# Shaping a nanobody against a putative quinol monooxygenase

The surface covered by this nanobody combined a helical stretch of the target, rich in nonpolar side chains, with a neighbouring strand whose backbone was available for hydrogen bonding. The target was a putative quinol monooxygenase from Alphaproteobacteria, possibly one domain of it. All structures and effects on binding were computed, and none was measured.

Target sequence: MVSLMAIIRCKPGSVETVLGALLAVGDYVKAHEAGTLDYVVIRSTDDPSILITQERFADAAAMTAHNDGDGSKAFFSATIGLLGEVTVHVGDVVNAVSAKR

Starting nanobody: QVQLVESGGGLVQAGDSLRLSCAASGRSLDDYAIAWFRQAPGKEREFVAAILWSSGDTYYADSVRGRFTISKDNAKNTVNLRMNSLKSEDTAIYYCAAFEPPFAGGGSRKVGLDYWGQGTQVTVSS

Backbone model:
Amino acid sequence: MVSLMAIIRCKPGSVETVLGALLAVGDYVKAHEAGTLDYVVIRSTDDPSILITQERFADAAAMTAHNDGDGSKAFFSATIGLLGEVTVHVGDVVNAVSAKR
Amino acid sequence: QVQLVESGGGLVQAGDSLRLSCAASGRSLDDYAIAWFRQAPGKEREFVAAILWSSGDTYYADSVRGRFTISKDNAKNTVNLRMNSLKSEDTAIYYCAAFEPPFAGGGSRKVGLDYWGQGTQVTVSS
């Protein structure tokens, strides 16, 4: 399994538009991307201009299909010129634990 | 480090066609998207069209889809915007811009630089 985390600094005045575009990606993932196992959108509490995604894919091919797919193309179109600095980290999932009650 | 120079603007009548050109220099464009934006008087800058240099993939704003075509010339390091069926609402200063797409490729990366040309005026009269 492959994980991707993106830290997105939105340009001034753009955060709500970028957030809406990230949520639309989530809708597309739910409807079309069986290989995208998790897609989490996070608003930073300390810096309201920062949005974060935490994404998990079945393998590298699934990540490529997501990144090159229509959901991601729509995101690019909707947010072109609205993003400042973006940091992307990709890695292999070493361990995942969820506490149950 | 990327320099962009727009050309081809002018005064035309509604229904006419016009071709804008953006000459890029200074660096390889392989990792860049080249985009056109426009700004009408009293309005915010808006996205028009973009092309990813390496893949040739194109993107259009809904307001211009089907009327405008973005293309590239690898040998000349230029991006062209052919604008057909022009309307008065297409009147604006058109800017060429270059930026690295944050989600191109499959590796870890950090991006955030935008480069802009000075703009070229397009005026569409009724």

Residues are numbered sequentially along each chain, without an antibody numbering scheme. Initially, the nanobody's three binding loops (CDR1, CDR2 and CDR3) gathered around target Phe76, its framework covered target Ile80, and CDR3 ran alongside the strand. Each trial made replacements in the nanobody and was compared with the parent, the best design up to that point.

## Trial 1: glycine 106 to aspartate, serine 108 to aspartate

These CDR3 replacements gave higher predicted affinity, and the variant became the parent. Gly106 had only grazed the target, whereas Asp106 packed against target Met63 and Thr64 and hydrogen-bonded to Thr64 and Asn67. Asp108 kept serine's bond to the target Val90 backbone and added packing on His89. Carboxylates plausibly suited these polar neighbours, though neither replacement was tested alone.

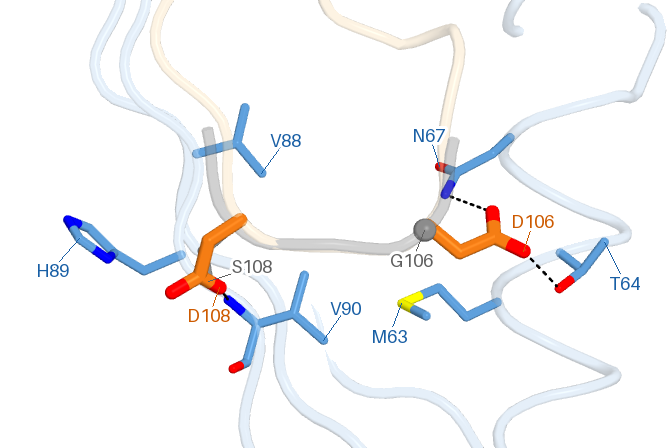
Aspartates 106 and 108 near target Thr64, Asn67 and His89, with old side chains gray, new ones orange and target residues blue. These views use one predicted model apiece and draw its polar contacts as dashes; the text counts only contacts that most of the models share.

## Trial 2: arginine 109 to tryptophan, lysine 110 to tyrosine

With both aromatics in CDR3, predicted affinity was far lower. Arg109 had packed on target Val88 and paired with its backbone, while Lys110 had formed a salt bridge with target Glu85. The variant could not be placed reliably, so either added bulk or lost charge might have been responsible.

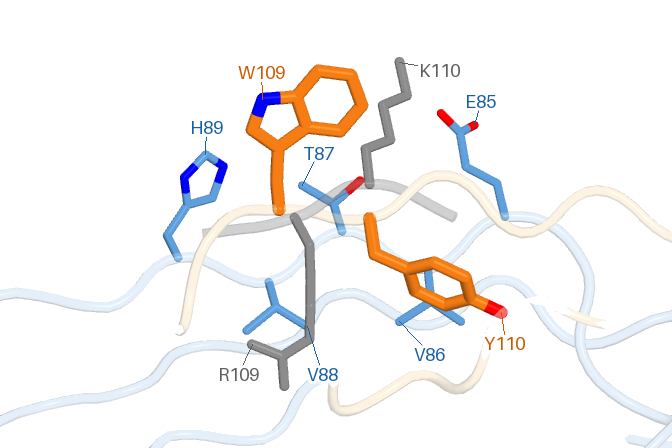
Arginine 109 to tryptophan and lysine 110 to tyrosine, beside target Glu85 through His89.

## Trial 3: leucine 52 to alanine, proline 101 to valine

Predicted affinity was essentially unchanged by this pair, and the parent stayed. Leu52 in CDR2 and Pro101 in CDR3 had both packed on target Phe76, but neither new residue made steady contact. A new hydrogen bond from nanobody Asp108 to target His89 may have offset some losses, although Asp106 also lost its bond to target Asn67.

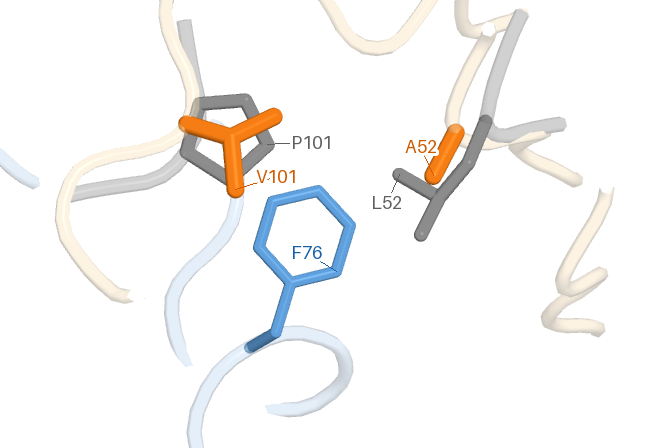
Leucine 52 to alanine and proline 101 to valine, around target Phe76.

## Trial 4: alanine 33 to tryptophan, arginine 109 to leucine

This combination had much lower predicted affinity. Ala33 in CDR1 had rested against target Phe76, where tryptophan might not fit, and leucine removed the charge beside target Val88. No dependable complex emerged to distinguish these explanations.

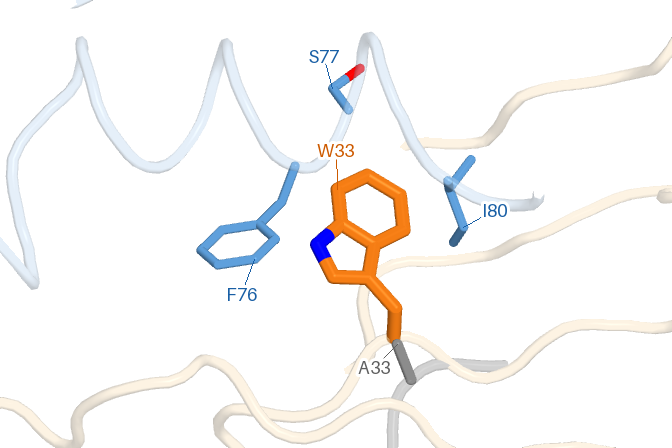
Alanine 33 to tryptophan, near target Phe76, Ser77 and Ile80.

## Trial 5: phenylalanine 103 to asparagine, valine 111 to lysine

Predicted affinity was lower after these CDR3 replacements. Asn103 packed on target Ser72, which Phe103 had only brushed. Lys111 kept the backbone bond to target Val86 but lost valine's packing there, and nanobody Asp106 lost its contacts with target Met63 and Thr64. A charged side chain may have suited Val86 poorly, though its effect was not isolated.

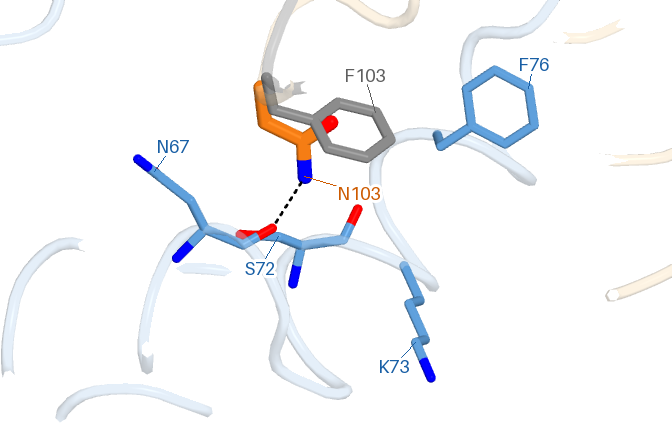
Phenylalanine 103 to asparagine, with target Asn67, Ser72, Lys73 and Phe76.

## Trial 6: alanine 33 to serine

Adding this hydroxyl left predicted affinity far lower. Alanine's methyl group had packed on target Phe76, and the serine variant's position was uncertain. A polar group may have been costly to bury beside the ring.

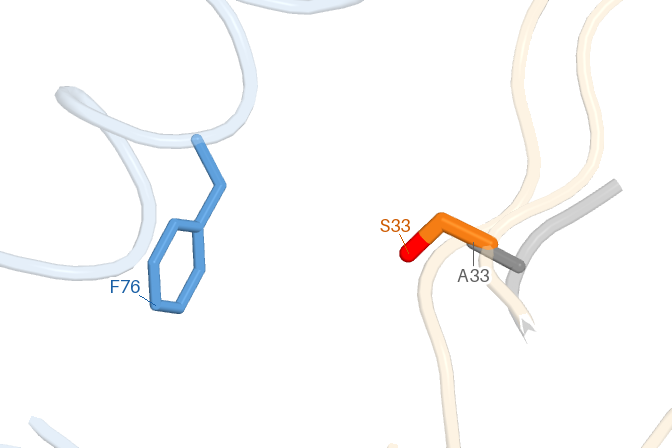
Alanine 33 to serine, beside target Phe76.

## Trial 7: tyrosine 59 to methionine, arginine 109 to valine

The two replacements produced much lower predicted affinity, without a trustworthy binding arrangement. Tyr59 in CDR2 had lain across target Lys73, Phe76 and Ser77. Flexible methionine might cover that helix less well than a flat ring, but the loss of Arg109 beside target Val88 could equally have mattered.

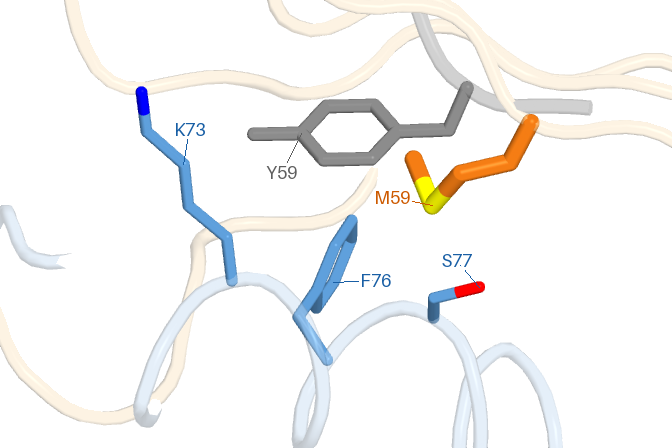
Tyrosine 59 to methionine, facing target Lys73, Phe76 and Ser77.

## Trial 8: leucine 52 to arginine, glycine 112 to alanine

This variant had lower predicted affinity. Leucine's packing on target Phe76 gave way to arginine's glancing contact with Phe76 and Lys73, perhaps reflecting repulsion from the lysine. In CDR3, Ala112 stayed as marginal to the strand as glycine had been. Other contacts also shifted, leaving the cause unresolved.

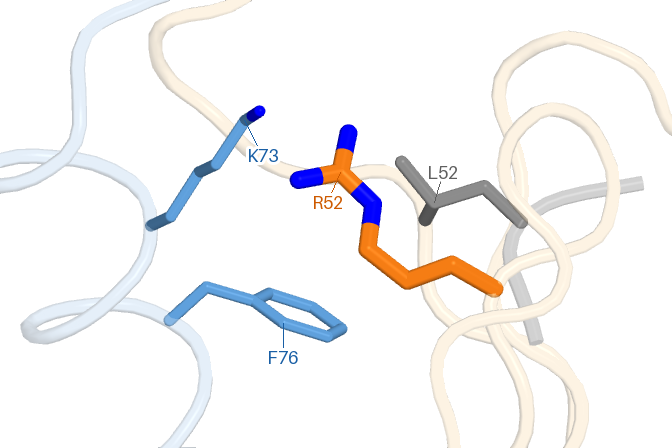
Leucine 52 to arginine, near target Lys73 and Phe76.

## Trial 9: alanine 33 to glycine, proline 102 to leucine

Predicted affinity was far lower with this pair, and the modelled complex was unreliable. Glycine removed the methyl group facing target Phe76, while leucine replaced a CDR3 proline that had packed on target Leu83 and Val86. Either replacement could have loosened its loop.

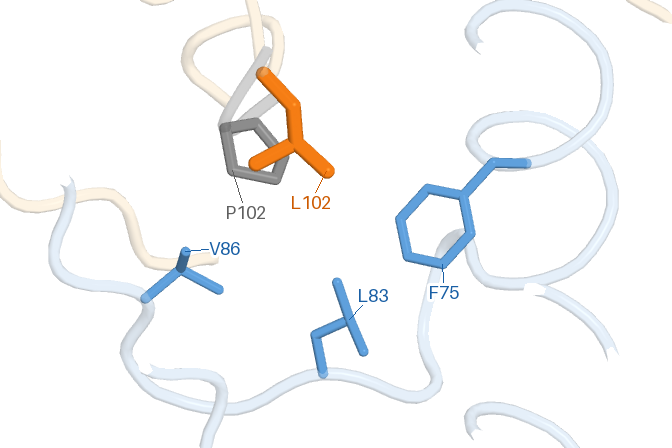
Proline 102 to leucine, with target Phe75, Leu83 and Val86.

## Trial 10: arginine 109 to isoleucine

Isoleucine alone made predicted affinity much lower, with no convincing placement on the target. It could in principle have kept arginine's backbone bond to target Val88, so the result suggested that the long, charged side chain itself mattered.

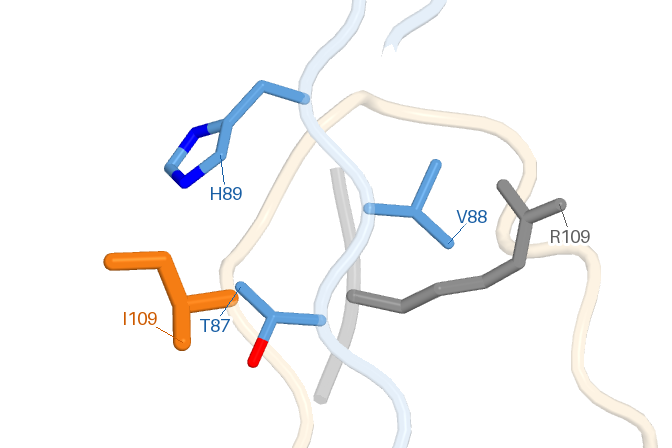
Arginine 109 to isoleucine, beside target Thr87, Val88 and His89.

## Trial 11: aspartate 114 to tyrosine

Predicted affinity was higher with this CDR3 tyrosine, which was carried forward. Asp114 had formed a salt bridge with target Lys11, whereas Tyr114 only skimmed target Gly81 and Leu83. Elsewhere, nanobody Asp108 gained a hydrogen bond to target His89, and Ala33 eased away from target Phe76. The salt bridge appeared dispensable, but tyrosine's own contacts did not explain the gain.

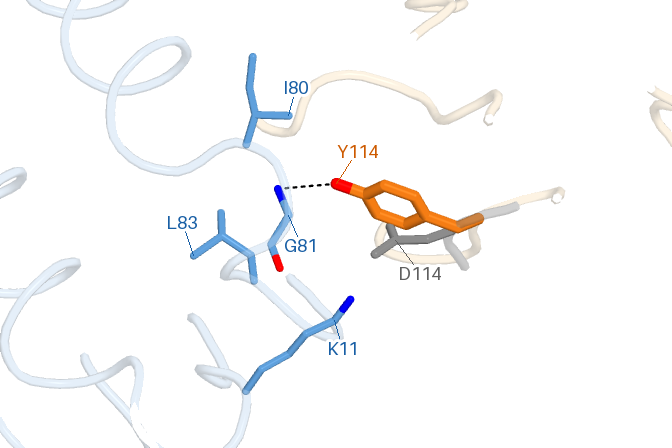
Aspartate 114 to tyrosine, with target Lys11, Ile80, Gly81 and Leu83.

## Trial 12: alanine 104 to serine, glycine 112 to asparagine

These CDR3 replacements yielded higher predicted affinity and defined the next parent. Position 104 made no lasting contact before or after. Asn112 hydrogen-bonded to the backbone of target Leu83 and Gly84, in a region glycine had scarcely reached, and nanobody Leu113 gained packing on target Glu85. An amide suits exposed backbone, and these gains may have outweighed the loss of Lys110's salt bridge and some Asp106 contacts. Serine's share remained unknown.

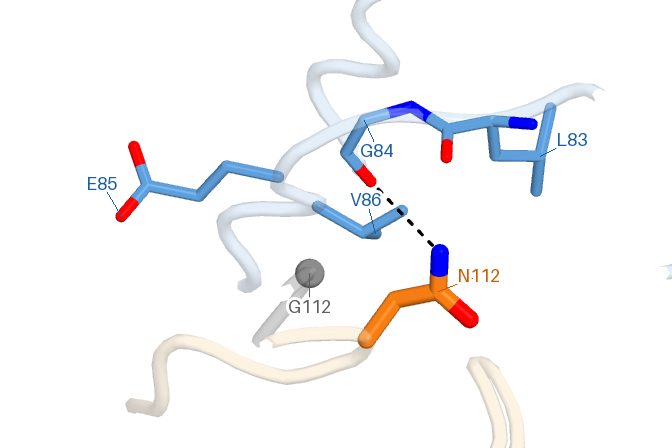
Glycine 112 to asparagine, alongside target Leu83 through Val86.

## Trial 13: leucine 52 to serine, tyrosine 114 to glycine

Shrinking both side chains gave far lower predicted affinity and no well-defined complex. Leu52 had packed on target Phe76, while Tyr114 had lightly touched target Gly81. Since alanine had been tolerated at 52 in trial 3, serine's polarity or glycine's flexibility seemed likelier causes than size at 52 alone.

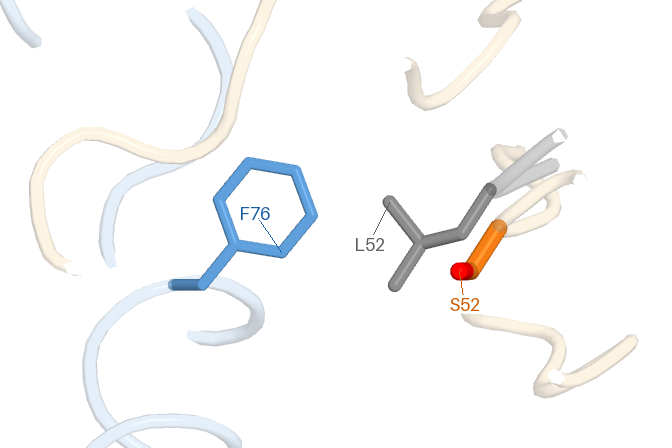
Leucine 52 to serine, beside target Phe76.

## Trial 14: alanine 33 to glycine, aspartate 108 to histidine

Much lower predicted affinity followed these replacements. Ala33 had by then been only marginally in contact with target Phe76, but Asp108 had hydrogen-bonded to target His89 and the Val90 backbone. Histidine might have disrupted those bonds, or glycine unsettled CDR1; the model was too uncertain to tell.

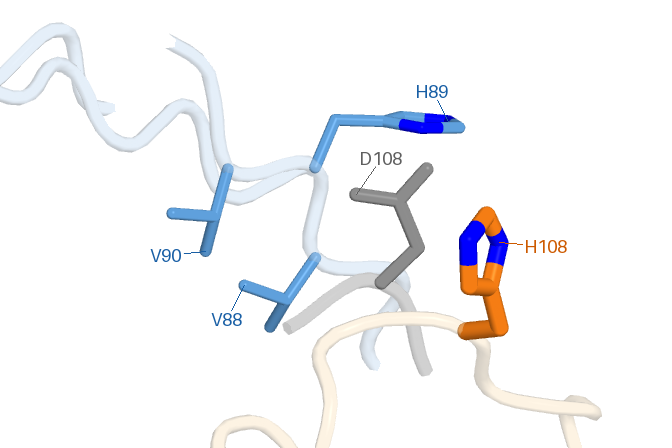
Aspartate 108 to histidine, overlaid on the parent's pose near target Val88, His89 and Val90.

## Trial 15: tyrosine 59 to arginine

With arginine here, predicted affinity was far lower and the docking doubtful. Tyr59 had covered target Phe76, Ser77 and Ile80. A flexible, charged side chain was probably a poor substitute for a ring on this largely nonpolar patch.

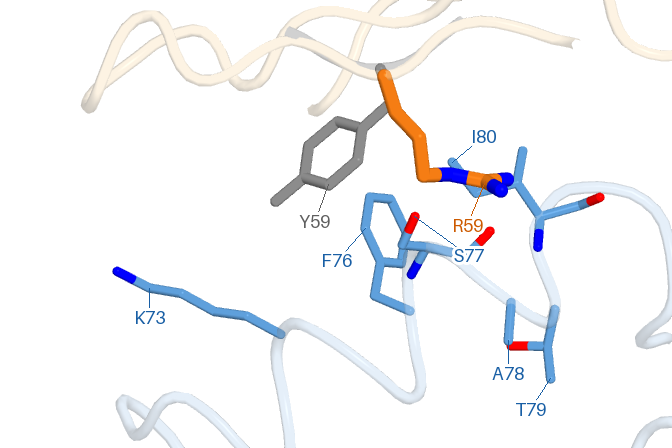
Tyrosine 59 to arginine, superimposed on the parent's pose by target Phe76, Ser77 and Ile80.

## Trial 16: arginine 109 to tryptophan

On its own, this replacement gave much lower predicted affinity. Arg109 had still held target Val88 through packing and backbone pairing, and the variant found no secure placement. As with isoleucine, hydrophobic bulk apparently could not stand in for arginine.

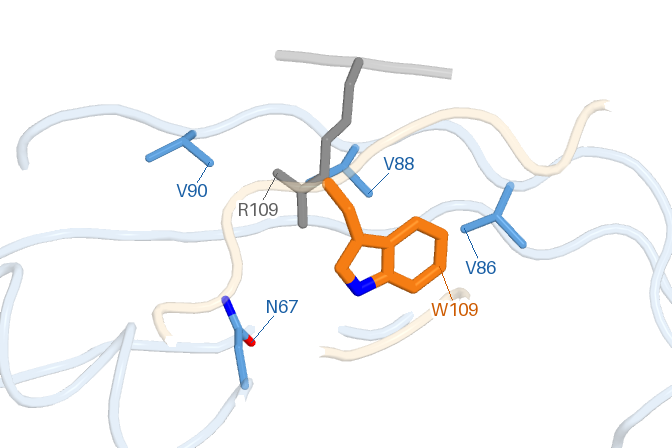
Arginine 109 to tryptophan, overlaid on the parent's pose with target Asn67, Val86, Val88 and Val90.

## Trial 17: proline 101 to valine

Predicted affinity was far lower with valine alone. Like proline, it packed on target Phe76, but nanobody Phe103 lost its packing there, while Lys110 regained its salt bridge with target Glu85. Proline may have positioned the loop. Valine had been tolerated alongside Ala52 in an earlier parent, so any such role depended on context.

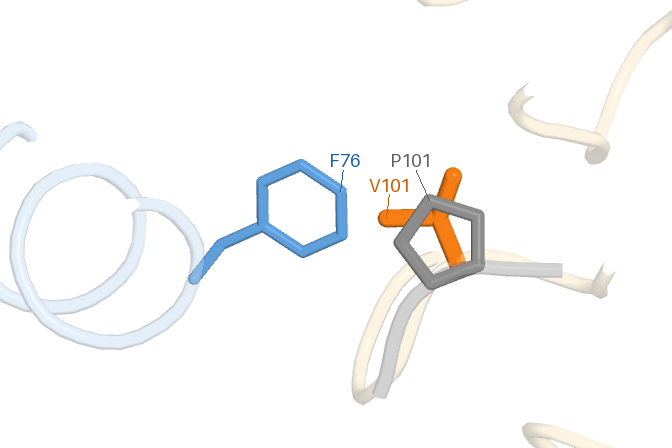
Proline 101 to valine, next to target Phe76.

## Trial 18: phenylalanine 99 to threonine, arginine 109 to leucine

This CDR3 pair resulted in much lower predicted affinity. Threonine removed a ring that had packed on target Phe76, and leucine replaced the arginine against target Val88. Without a credible complex, their effects could not be separated.

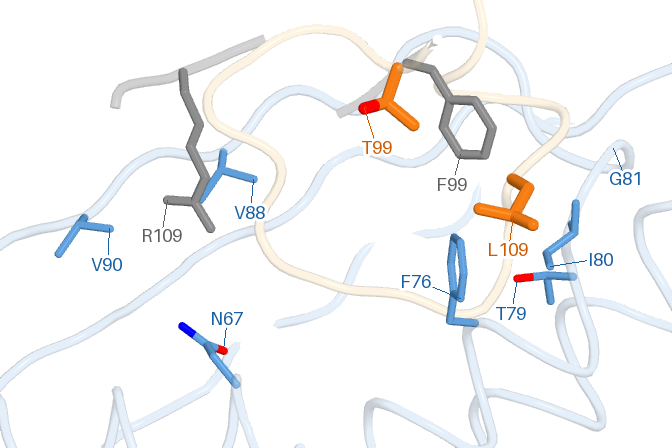
Phenylalanine 99 to threonine and arginine 109 to leucine, superimposed on the parent's pose near target Phe76, Ile80 and Val88.

## The resulting design

The best design came from trial 12 and carried Ser104, Asp106, Asp108, Asn112 and Tyr114. Its predicted affinity was far higher than the starting nanobody's, although confidence in its interface was only moderate.

Final nanobody: QVQLVESGGGLVQAGDSLRLSCAASGRSLDDYAIAWFRQAPGKEREFVAAILWSSGDTYYADSVRGRFTISKDNAKNTVNLRMNSLKSEDTAIYYCAAFEPPFSGDGDRKVNLYYWGQGTQVTVSS

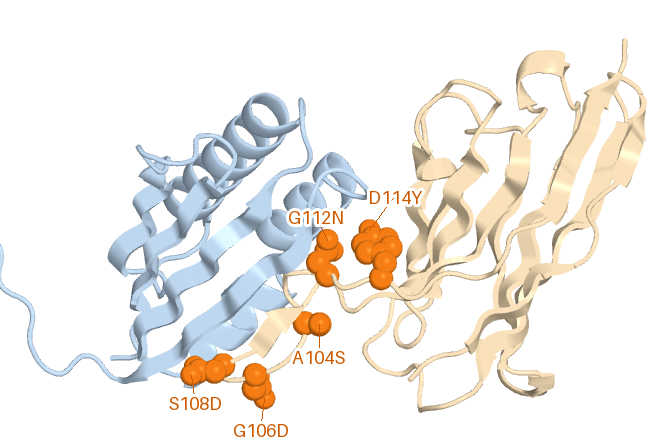
The final complex, with the target pale blue, the nanobody pale orange and side chains differing from the start as orange spheres.

## What this target wants from a binder

The predictions favored a nonpolar enclosure for target Phe76, built from nanobody Leu52, Tyr59, Phe99, Pro101, Pro102 and Phe103, with Ala33 nearby and framework Phe47 and Phe37 covering target Ile80 and Gly81.

Along the strand, they favored backbone pairing of nanobody Arg109 and Val111 with target Val88 and Val86. Short polar side chains flanked this pairing: Asp108 bonded to target His89 and Val90, and Asn112 to target Leu83 and Gly84. Tyrosine was preferred to aspartate at 114, and the final design needed no salt bridge to target Lys11 or Glu85.

The clearest replacements to avoid, each predicted to be damaging on its own, were serine at nanobody position 33, arginine at 59, isoleucine or tryptophan at 109 and, in the final design, valine at 101.